Client: The target is an archaeal peptidase C39-like domain-containing protein: MRDRSSKIDKWVRSDEDFKEMSWHDVVIHGLATSNEMLSGPDEEPRFESQKLLFDIDYVLSWRESLAERQADFWVSPATLVFEEVSNLNVNFGSKSGKPLLVIYAIGREGRHWTISLDGGQISFDSAGFKKYIRREPVLKSHFTYLSDSERGGFSFRRAHD

The starting minibinder is: VTINIDLGDASPNVSIDVEEDDDEITVEIEIRLDNGNRLLIVIKINIKAADQKFTINIKLPGDGKVTEIEIEYDADEGTLDITEREVDDDDD

Predicted structure:
Amino acid sequence: MRDRSSKIDKWVRSDEDFKEMSWHDVVIHGLATSNEMLSGPDEEPRFESQKLLFDIDYVLSWRESLAERQADFWVSPATLVFEEVSNLNVNFGSKSGKPLLVIYAIGREGRHWTISLDGGQISFDSAGFKKYIRREPVLKSHFTYLSDSERGGFSFRRAHD
Amino acid sequence: VTINIDLGDASPNVSIDVEEDDDEITVEIEIRLDNGNRLLIVIKINIKAADQKFTINIKLPGDGKVTEIEIEYDADEGTLDITEREVDDDDD
Repeated sequence: MRDRSSKIDKWVRSDEDFKEMSWHDVVIHGLATSNEMLSGPDEEPRFESQKLLFDIDYVLSWRESLAERQADFWVSPATLVFEEVSNLNVNFGSKSGKPLLVIYAIGREGRHWTISLDGGQISFDSAGFKKYIRREPVLKSHFTYLSDSERGGFSFRRAHD
Repeated sequence: VTINIDLGDASPNVSIDVEEDDDEITVEIEIRLDNGNRLLIVIKINIKAADQKFTINIKLPGDGKVTEIEIEYDADEGTLDITEREVDDDDD
């Protein structure tokens, strides 16, 4: 049987797809904050739009073979962008000295978002997100971590290669 | 914004890089562990933004040491102050 990557037909997903998306085993390699000014000179209101970006290894799909006693994962590097972010709180740690941030779940209640990690939590208010797949998926066995060569290093780009 | 990172018994190496262009200041903090794992934190500040303060605390609980990185942007003066210091966890 040929193990080939699934063709990506939706390189960009949004919070409109949230209920159909799975977040467990997603590795975070970096996070970024930025402020965007939306207003002009001093006499106009200042509009600040804070973004929160994550550089992640997103698990697109998985397959379990009971006969082979293994699980395979199709994993792509991606940029996850939350818009209109406020009340950002980041707390995480590693019990065993494992520094990887691994998502267990993402929860949404209104504008409030919680990213649950296996050693902490990231919480904030946001209007929503878009997830930008950056590369064709890589087939991984047993784990979902991409190497620098597989993922192209750190990136917060919102475009695929 | 406060970012608290507890690396347990990991031994981090922390690098800070600052780039400034016409409209934006970018602070990059890279945390590297002995096992080769890395975490990147990027803070981008538009120079017309309101006052902002970011505190990043990186500690090893068994070591009693904390690397504190404080980034403070003063919108009235248009200045960014970055301090990095290592404090003992027992020190008040």

Consultant: All structures and binding effects here are computed, not measured.

Client: The first variant changes the binder's Leu40 to Val and Ala50 to Lys. Leu40 pairs its backbone with the target's His29 and Leu31 and rests on Phe154, while Ala50's backbone hydrogen-bonds to target Glu48.

Consultant: Predicted affinity falls, so the starting design remains the template, our best so far. Val40 keeps those contacts, but Lys50 sits near the target's Arg46, where like charges may repel.

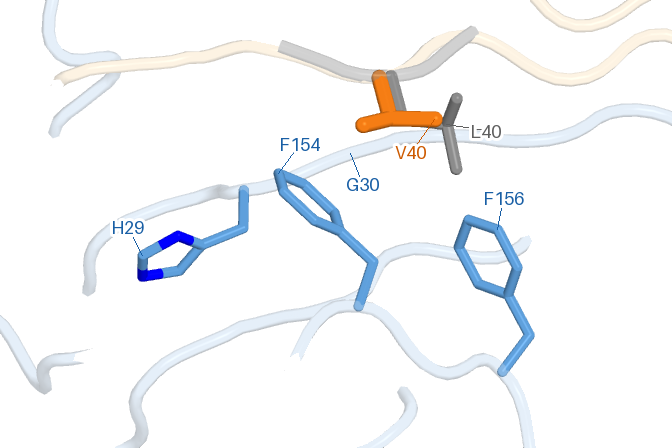
Leu40 to Val near target His29 and Phe154, with the old side chain gray, the new one orange and target residues blue. These views use one predicted model apiece and draw its polar contacts as dashes; the text follows the consensus of the predictions, so the two can differ.

Client: What about Leu40 to Val with Leu7 to Ile and Asn37 to Gln? Leu7 grazes the target's Ser94, and Asn37 touches its Pro99.

Consultant: Computed binding goes down. The new residues keep their partners, but binder Arg38 loses target Phe154. Val40, common to both variants, may cover that ring less well.

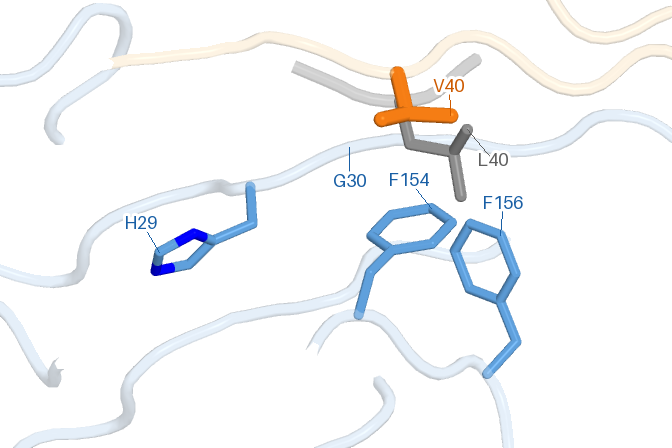
Leu40 to Val beside target His29, Phe154 and Phe156.

Client: And Asn35 to Asp with Ala50 to Pro? Asn35 brushes target Gly97, and Ala50 has its bond to Glu48.

Consultant: Predicted binding is improved, and this becomes the template. Asp35 also brushes the target's Lys98, whose charge may attract it. Pro50 makes no steady contact but could stiffen its loop. Either might be responsible.

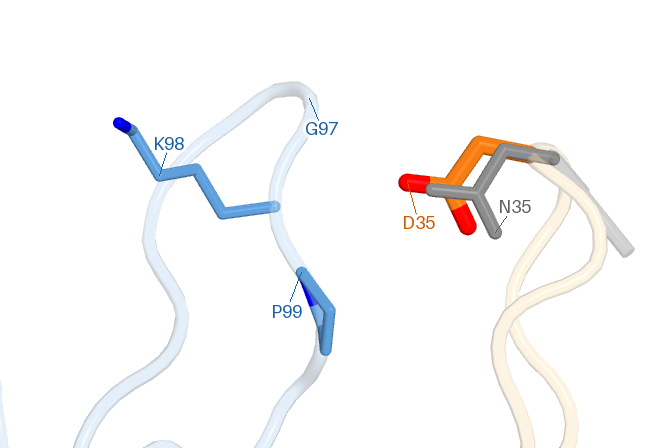
Asn35 to Asp beside target Gly97, Lys98 and Pro99.

Client: Next is Asn37 to Met with Pro50 to Phe. Asn37 now hydrogen-bonds to the backbone of target Lys98.

Consultant: Predicted affinity falls sharply. Met37 meets target Leu100, which binder Leu33 and Leu39 lose, and Phe50 finds no lasting partner. Giving up Asn37's hydrogen bond may contribute.

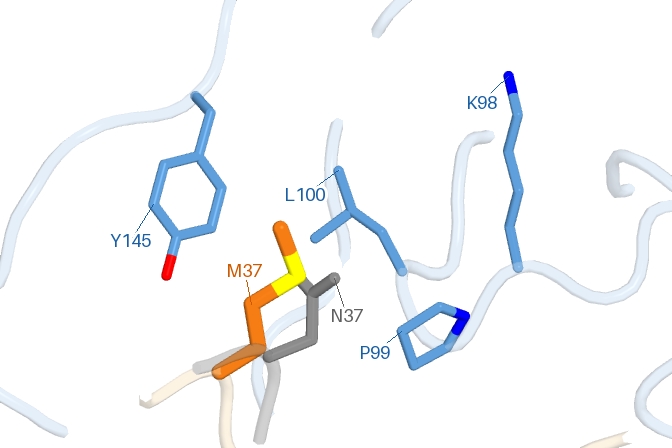
Asn37 to Met near target Lys98, Pro99 and Leu100.

Client: How do Ile5 to Phe and Ile41 to Asp fare? The isoleucines lie against the target's Phe92 and Leu31, respectively.

Consultant: They are predicted to be strongly deleterious, and no reliable pose emerges. Burying a charge against leucine is probably costly, though the bulkier Phe5 could also interfere.

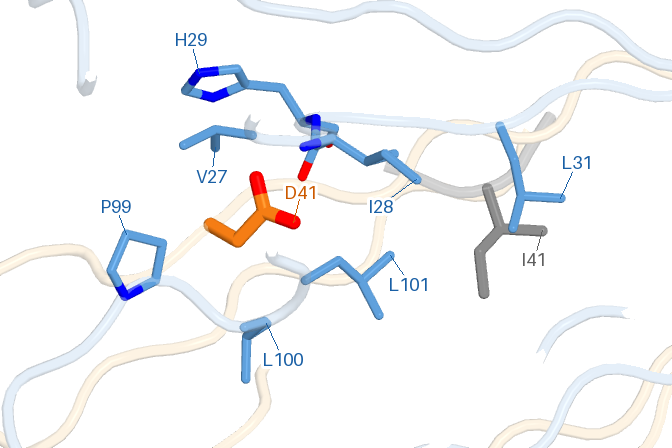
Ile41 to Asp, laid onto the template's pose, near target Ile28, Leu31 and Leu101.

Client: What of Lys44 to Met alone? Lys44 pairs its backbone with target Thr33 and leans on Ser34.

Consultant: Predicted binding is essentially unchanged, so Lys44 stays. Methionine makes the same contacts, suggesting that the charge matters little.

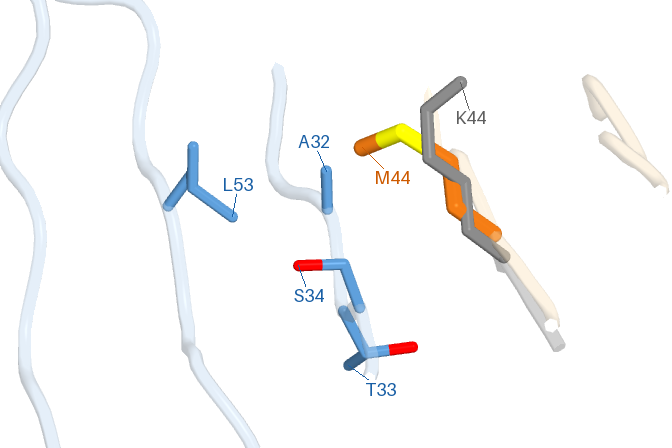
Lys44 to Met beside target Thr33 and Ser34.

Client: And Arg38 to Met with Phe54 to Trp? Arg38 forms a salt bridge with target Asp148 and touches Phe154, while Phe54 rests on target Thr33.

Consultant: The pair is predicted to diminish binding. Met38 keeps Phe154 but cannot form the salt bridge, and Trp54 only skims the target's Thr33 and Gln50. Both losses may count.

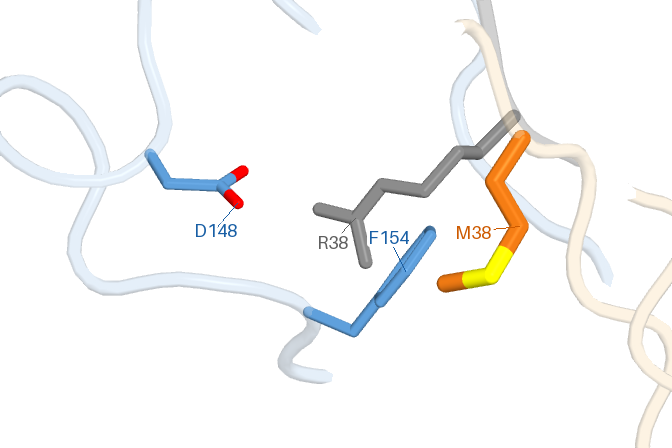
Arg38 to Met near target Asp148 and Phe154.

Client: What about Lys48 to Tyr, at a loop position with no steady target contact?

Consultant: It is predicted to be neutral and is not kept. The tyrosine reaches the target's Met37, apparently to little benefit.

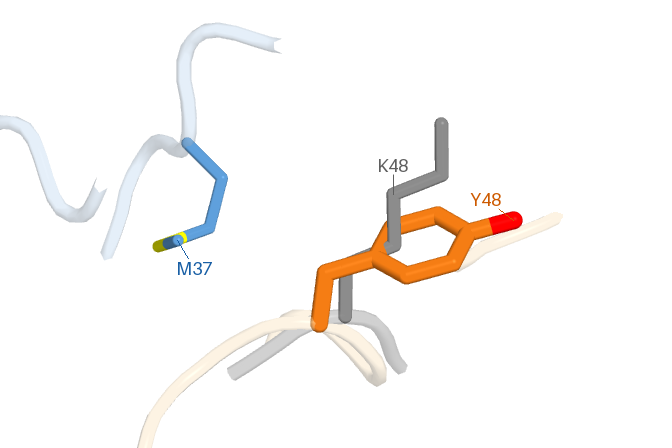
Lys48 to Tyr beside target Met37.

Client: Now Asp6 to Asn, Leu39 to Ile and Phe54 to Leu. On the target, Asp6 pairs with the backbone of Phe92 and Ser94, Leu39 touches Phe92, Leu100 and Leu101, and Phe54 meets Thr33.

Consultant: Computed binding goes down steeply. Asn6 and Leu54 make no steady contact, Ile39 loses Leu100, and binder Val42 loses target Phe156. These mild substitutions seem to loosen several regions together.

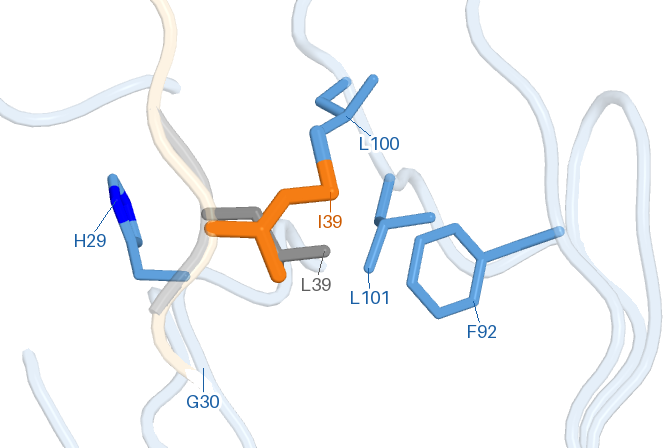
Leu39 to Ile near target Phe92, Leu100 and Leu101.

Client: And Gly8 to Asp? This loop glycine has no lasting target partner.

Consultant: Predicted affinity rises, making this the template. Asp8 hydrogen-bonds through its backbone to target Ser94 and through its side chain to the backbone of Ser96. That probably anchors the end of the binder's first strand, outweighing Leu39's lost contact with target Leu100.

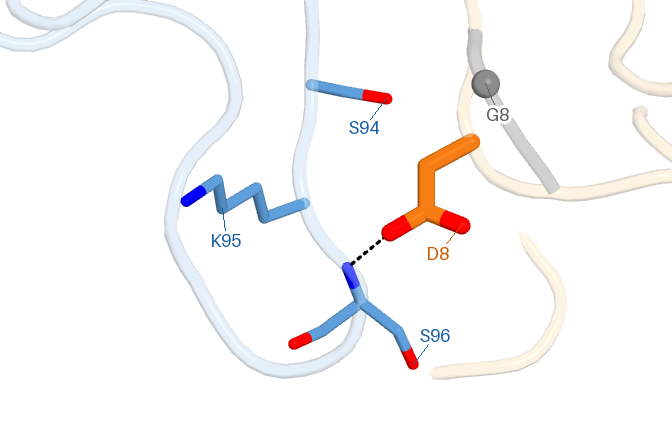
Gly8 to Asp beside target Ser94, Lys95 and Ser96.

Client: What if Ala10 to Pro joins Lys44 to Met and Lys48 to Tyr? Ala10 has no steady contact, Lys44 meets target Thr33 and Ser34, and Lys48 now grazes target Met37 and Pro45.

Consultant: The combination is predicted to boost binding, and all three are carried forward. Met44 keeps the same contacts, Tyr48 brushes target Met37 and Phe47, and binder Asn46 gains target Asn35. Pro10 finds no partner but may stiffen its loop. Although the other two were individually neutral earlier, proline is untested alone, so the credit stays open.

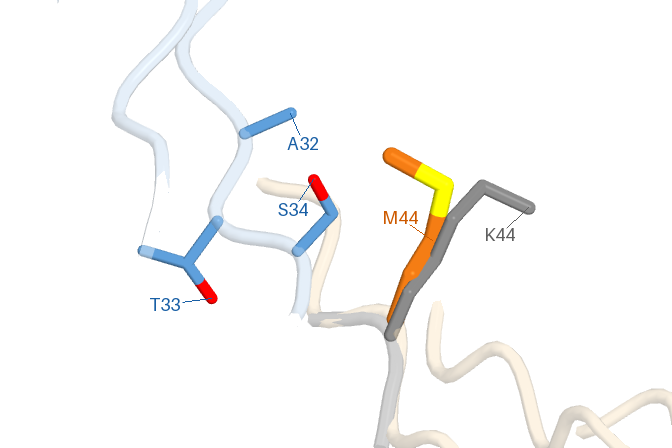
Lys44 to Met near target Ala32, Thr33 and Ser34.

Client: Consider Val1 to Leu, Asp6 to Asn and Leu33 to Glu. Val1 touches target Leu88, Asp6 pairs with Phe92 and Ser94, and Leu33 lies against target Leu100.

Consultant: Predicted binding is greatly reduced. Leu1 and Asn6 lose their contacts, binder Thr2 unpairs from target Val90, and Glu33 sits against target Lys98 and Pro99 instead. The first strand seems to peel away. Why Asn6 again loses bonds that use only backbone atoms is unclear.

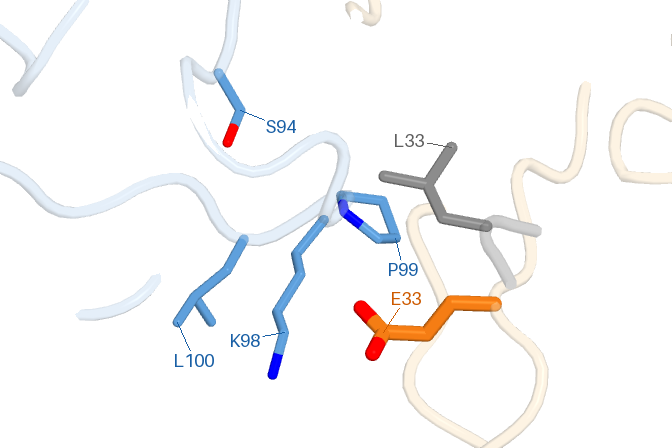
Leu33 to Glu near target Lys98, Pro99 and Leu100.

Client: How about Leu40 to Pro with Val42 to Ile? Leu40 pairs with target His29 and Leu31, while Val42 pairs with Leu31 and Thr33 and touches Ala32 and Phe156.

Consultant: Predicted affinity falls a long way, and the pose shifts. Pro40 only grazes His29, while Ile42 loses Thr33 and meets Phe154. Proline lacks a backbone amide hydrogen, so it probably breaks the strand pairing.

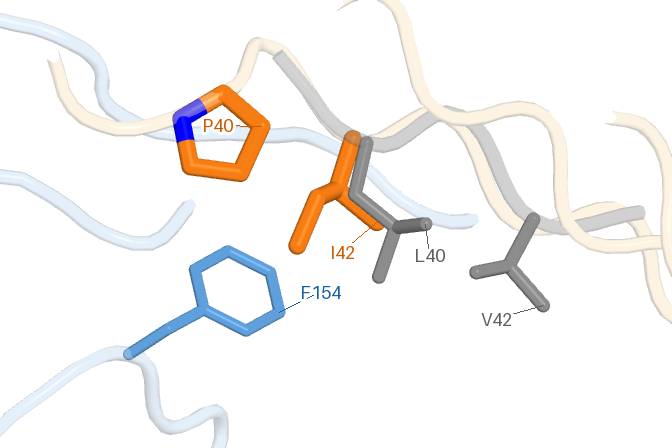
Val42 to Ile and Leu40 to Pro near target Phe154, with the old binder laid onto the new pose.

Client: And Val42 to Ala, Met44 to Phe and Glu68 to Arg? Val42 covers target Ala32 and Phe156, Met44 leans on Ser34, and Glu68 has no steady contact.

Consultant: Computed binding holds about level, and the template stands. Backbone pairing survives and Arg68 finds no partner. Ala42 lets go of Phe156, but Phe44 and binder Leu40 now reach it, perhaps compensating.

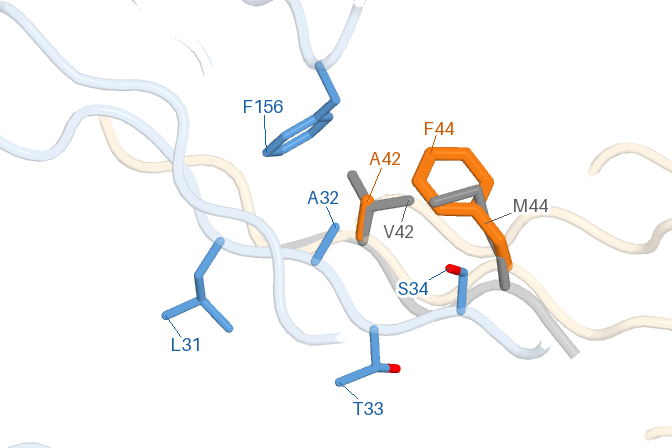
Val42 to Ala and Met44 to Phe near target Ala32, Ser34 and Phe156.

Client: What of Leu40 to Thr, Val42 to Phe and Pro50 to Tyr? They currently touch the target's Phe154, Phe156 and Phe47, respectively.

Consultant: Together they are predicted to be highly deleterious. Thr40 unpairs from target His29, Phe42 adds Phe154, and Tyr50 only skims target Asn35 and Glu48. The pose shifts and the binder's first residues leave target Leu88 and Val90, possibly because the new ring at 42 crowds the interface.

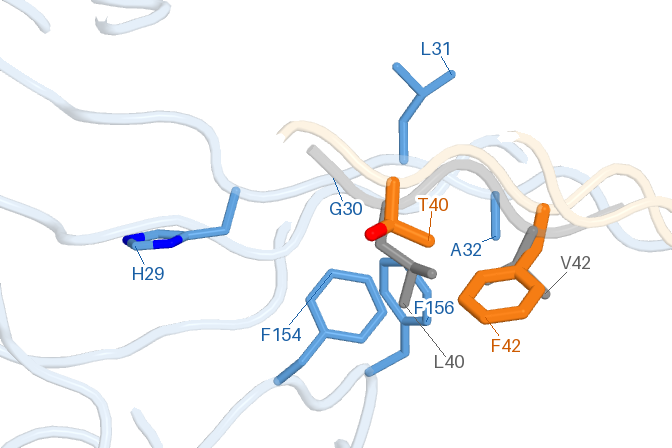
Val42 to Phe and Leu40 to Thr near target His29, Phe154 and Phe156.

Client: And Met44 to Thr alone, at the position meeting target Thr33 and Ser34?

Consultant: Computed binding drops sharply. Thr44 keeps both contacts, yet the pose shifts and the binder's first residues detach. Local contacts don't explain this. Since Lys, Met and, alongside Ala42, Phe are tolerated, the position may need a longer side chain.

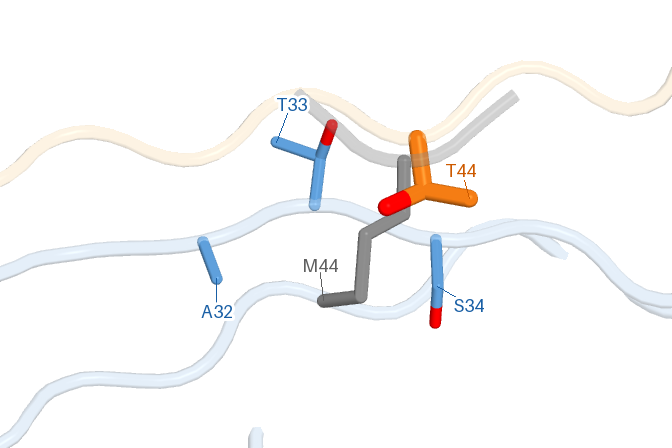
Met44 to Thr beside target Ala32, Thr33 and Ser34.

Client: What about Ile3 to Phe with Leu40 to Asn? Ile3 rests on target Val90, and Leu40 on Phe154.

Consultant: Predicted binding is much reduced. Phe3 adds target Leu31 and Asn40 keeps leucine's partners, but binder Thr2, Asp8 and Leu33 each lose a contact. The ring may be too bulky, or asparagine too polar for Phe154.

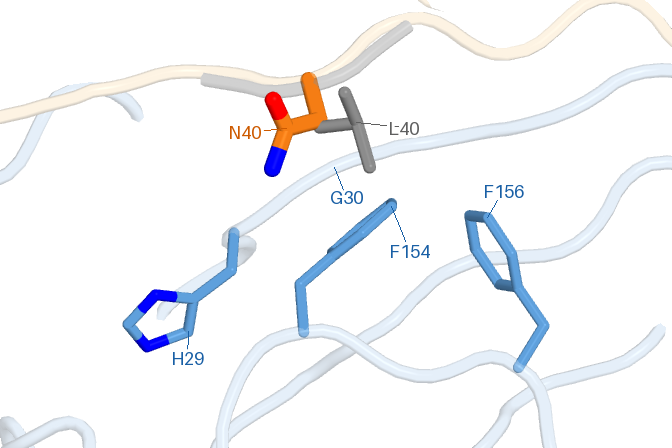
Leu40 to Asn near target His29, Phe154 and Phe156.

Client: And Asn37 to Arg, replacing the side chain bonded to target Lys98's backbone?

Consultant: It is predicted to diminish binding severely. Arg37 reaches target Tyr145 instead, the pose shifts, and the binder's first residues lose their hold. As Gln and Met also appear in weaker predictions, this spot probably suits a short polar side chain.

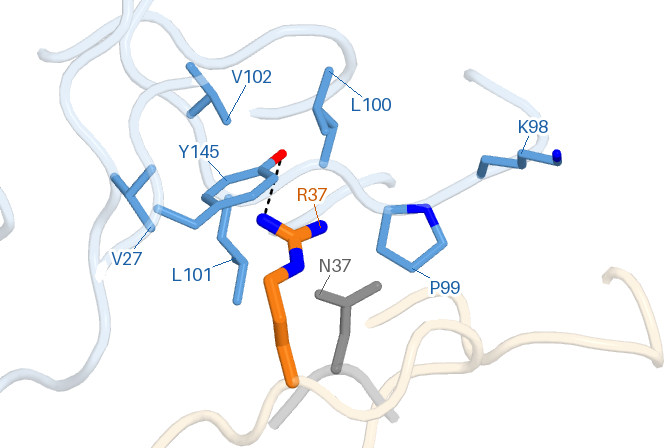
Asn37 to Arg near target Lys98, Leu100 and Tyr145.

Client: Which design comes out best, then?

Consultant: The template carrying Gly8 to Asp, Ala10 to Pro, Asn35 to Asp, Lys44 to Met, Lys48 to Tyr and Ala50 to Pro. Its predicted binding is far better than at the start, with a confidently modelled interface.

Its sequence is: VTINIDLDDPSPNVSIDVEEDDDEITVEIEIRLDDGNRLLIVIMINIYAPDQKFTINIKLPGDGKVTEIEIEYDADEGTLDITEREVDDDDD

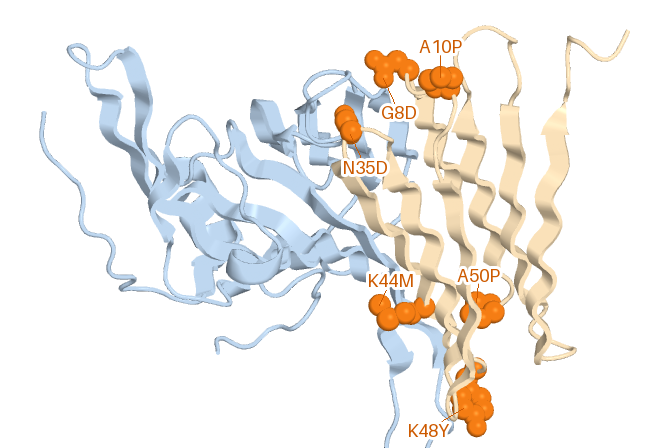
The whole final complex, with the target pale blue, the binder pale orange and side chains differing from the start as orange spheres.

Client: What does this target want from a binder?

Consultant: The predictions favor backbone pairing along two target strands: binder residues 2 to 6 with Val90 to Ser94, and 40 to 44 with His29 to Thr33. Moderately sized hydrophobic side chains support this, with Ile3, Ile5, Leu39 and Ile41 covering the target's Val90, Phe92, Leu101 and Leu31. Binder Leu40 and Val42 cover target Phe154 and Phe156, Leu33 meets Leu100, and position 44 prefers a long side chain.

Around the edges, they favor Asp8 against the target's Ser94 to Ser96, Asn37 against its Lys98 backbone, and Arg38 opposite its Asp148. Binder Asp6, Asp35 and Phe54 also look worth keeping.

They disfavor Thr44 and Arg37, each tested alone. With less certainty, because these came in combinations, they disfavor proline in a pairing strand, acidic residues at hydrophobic contacts, smaller or polar replacements for Leu40, phenylalanine at 3, 5 or 42, and positive charge near the target's Arg46.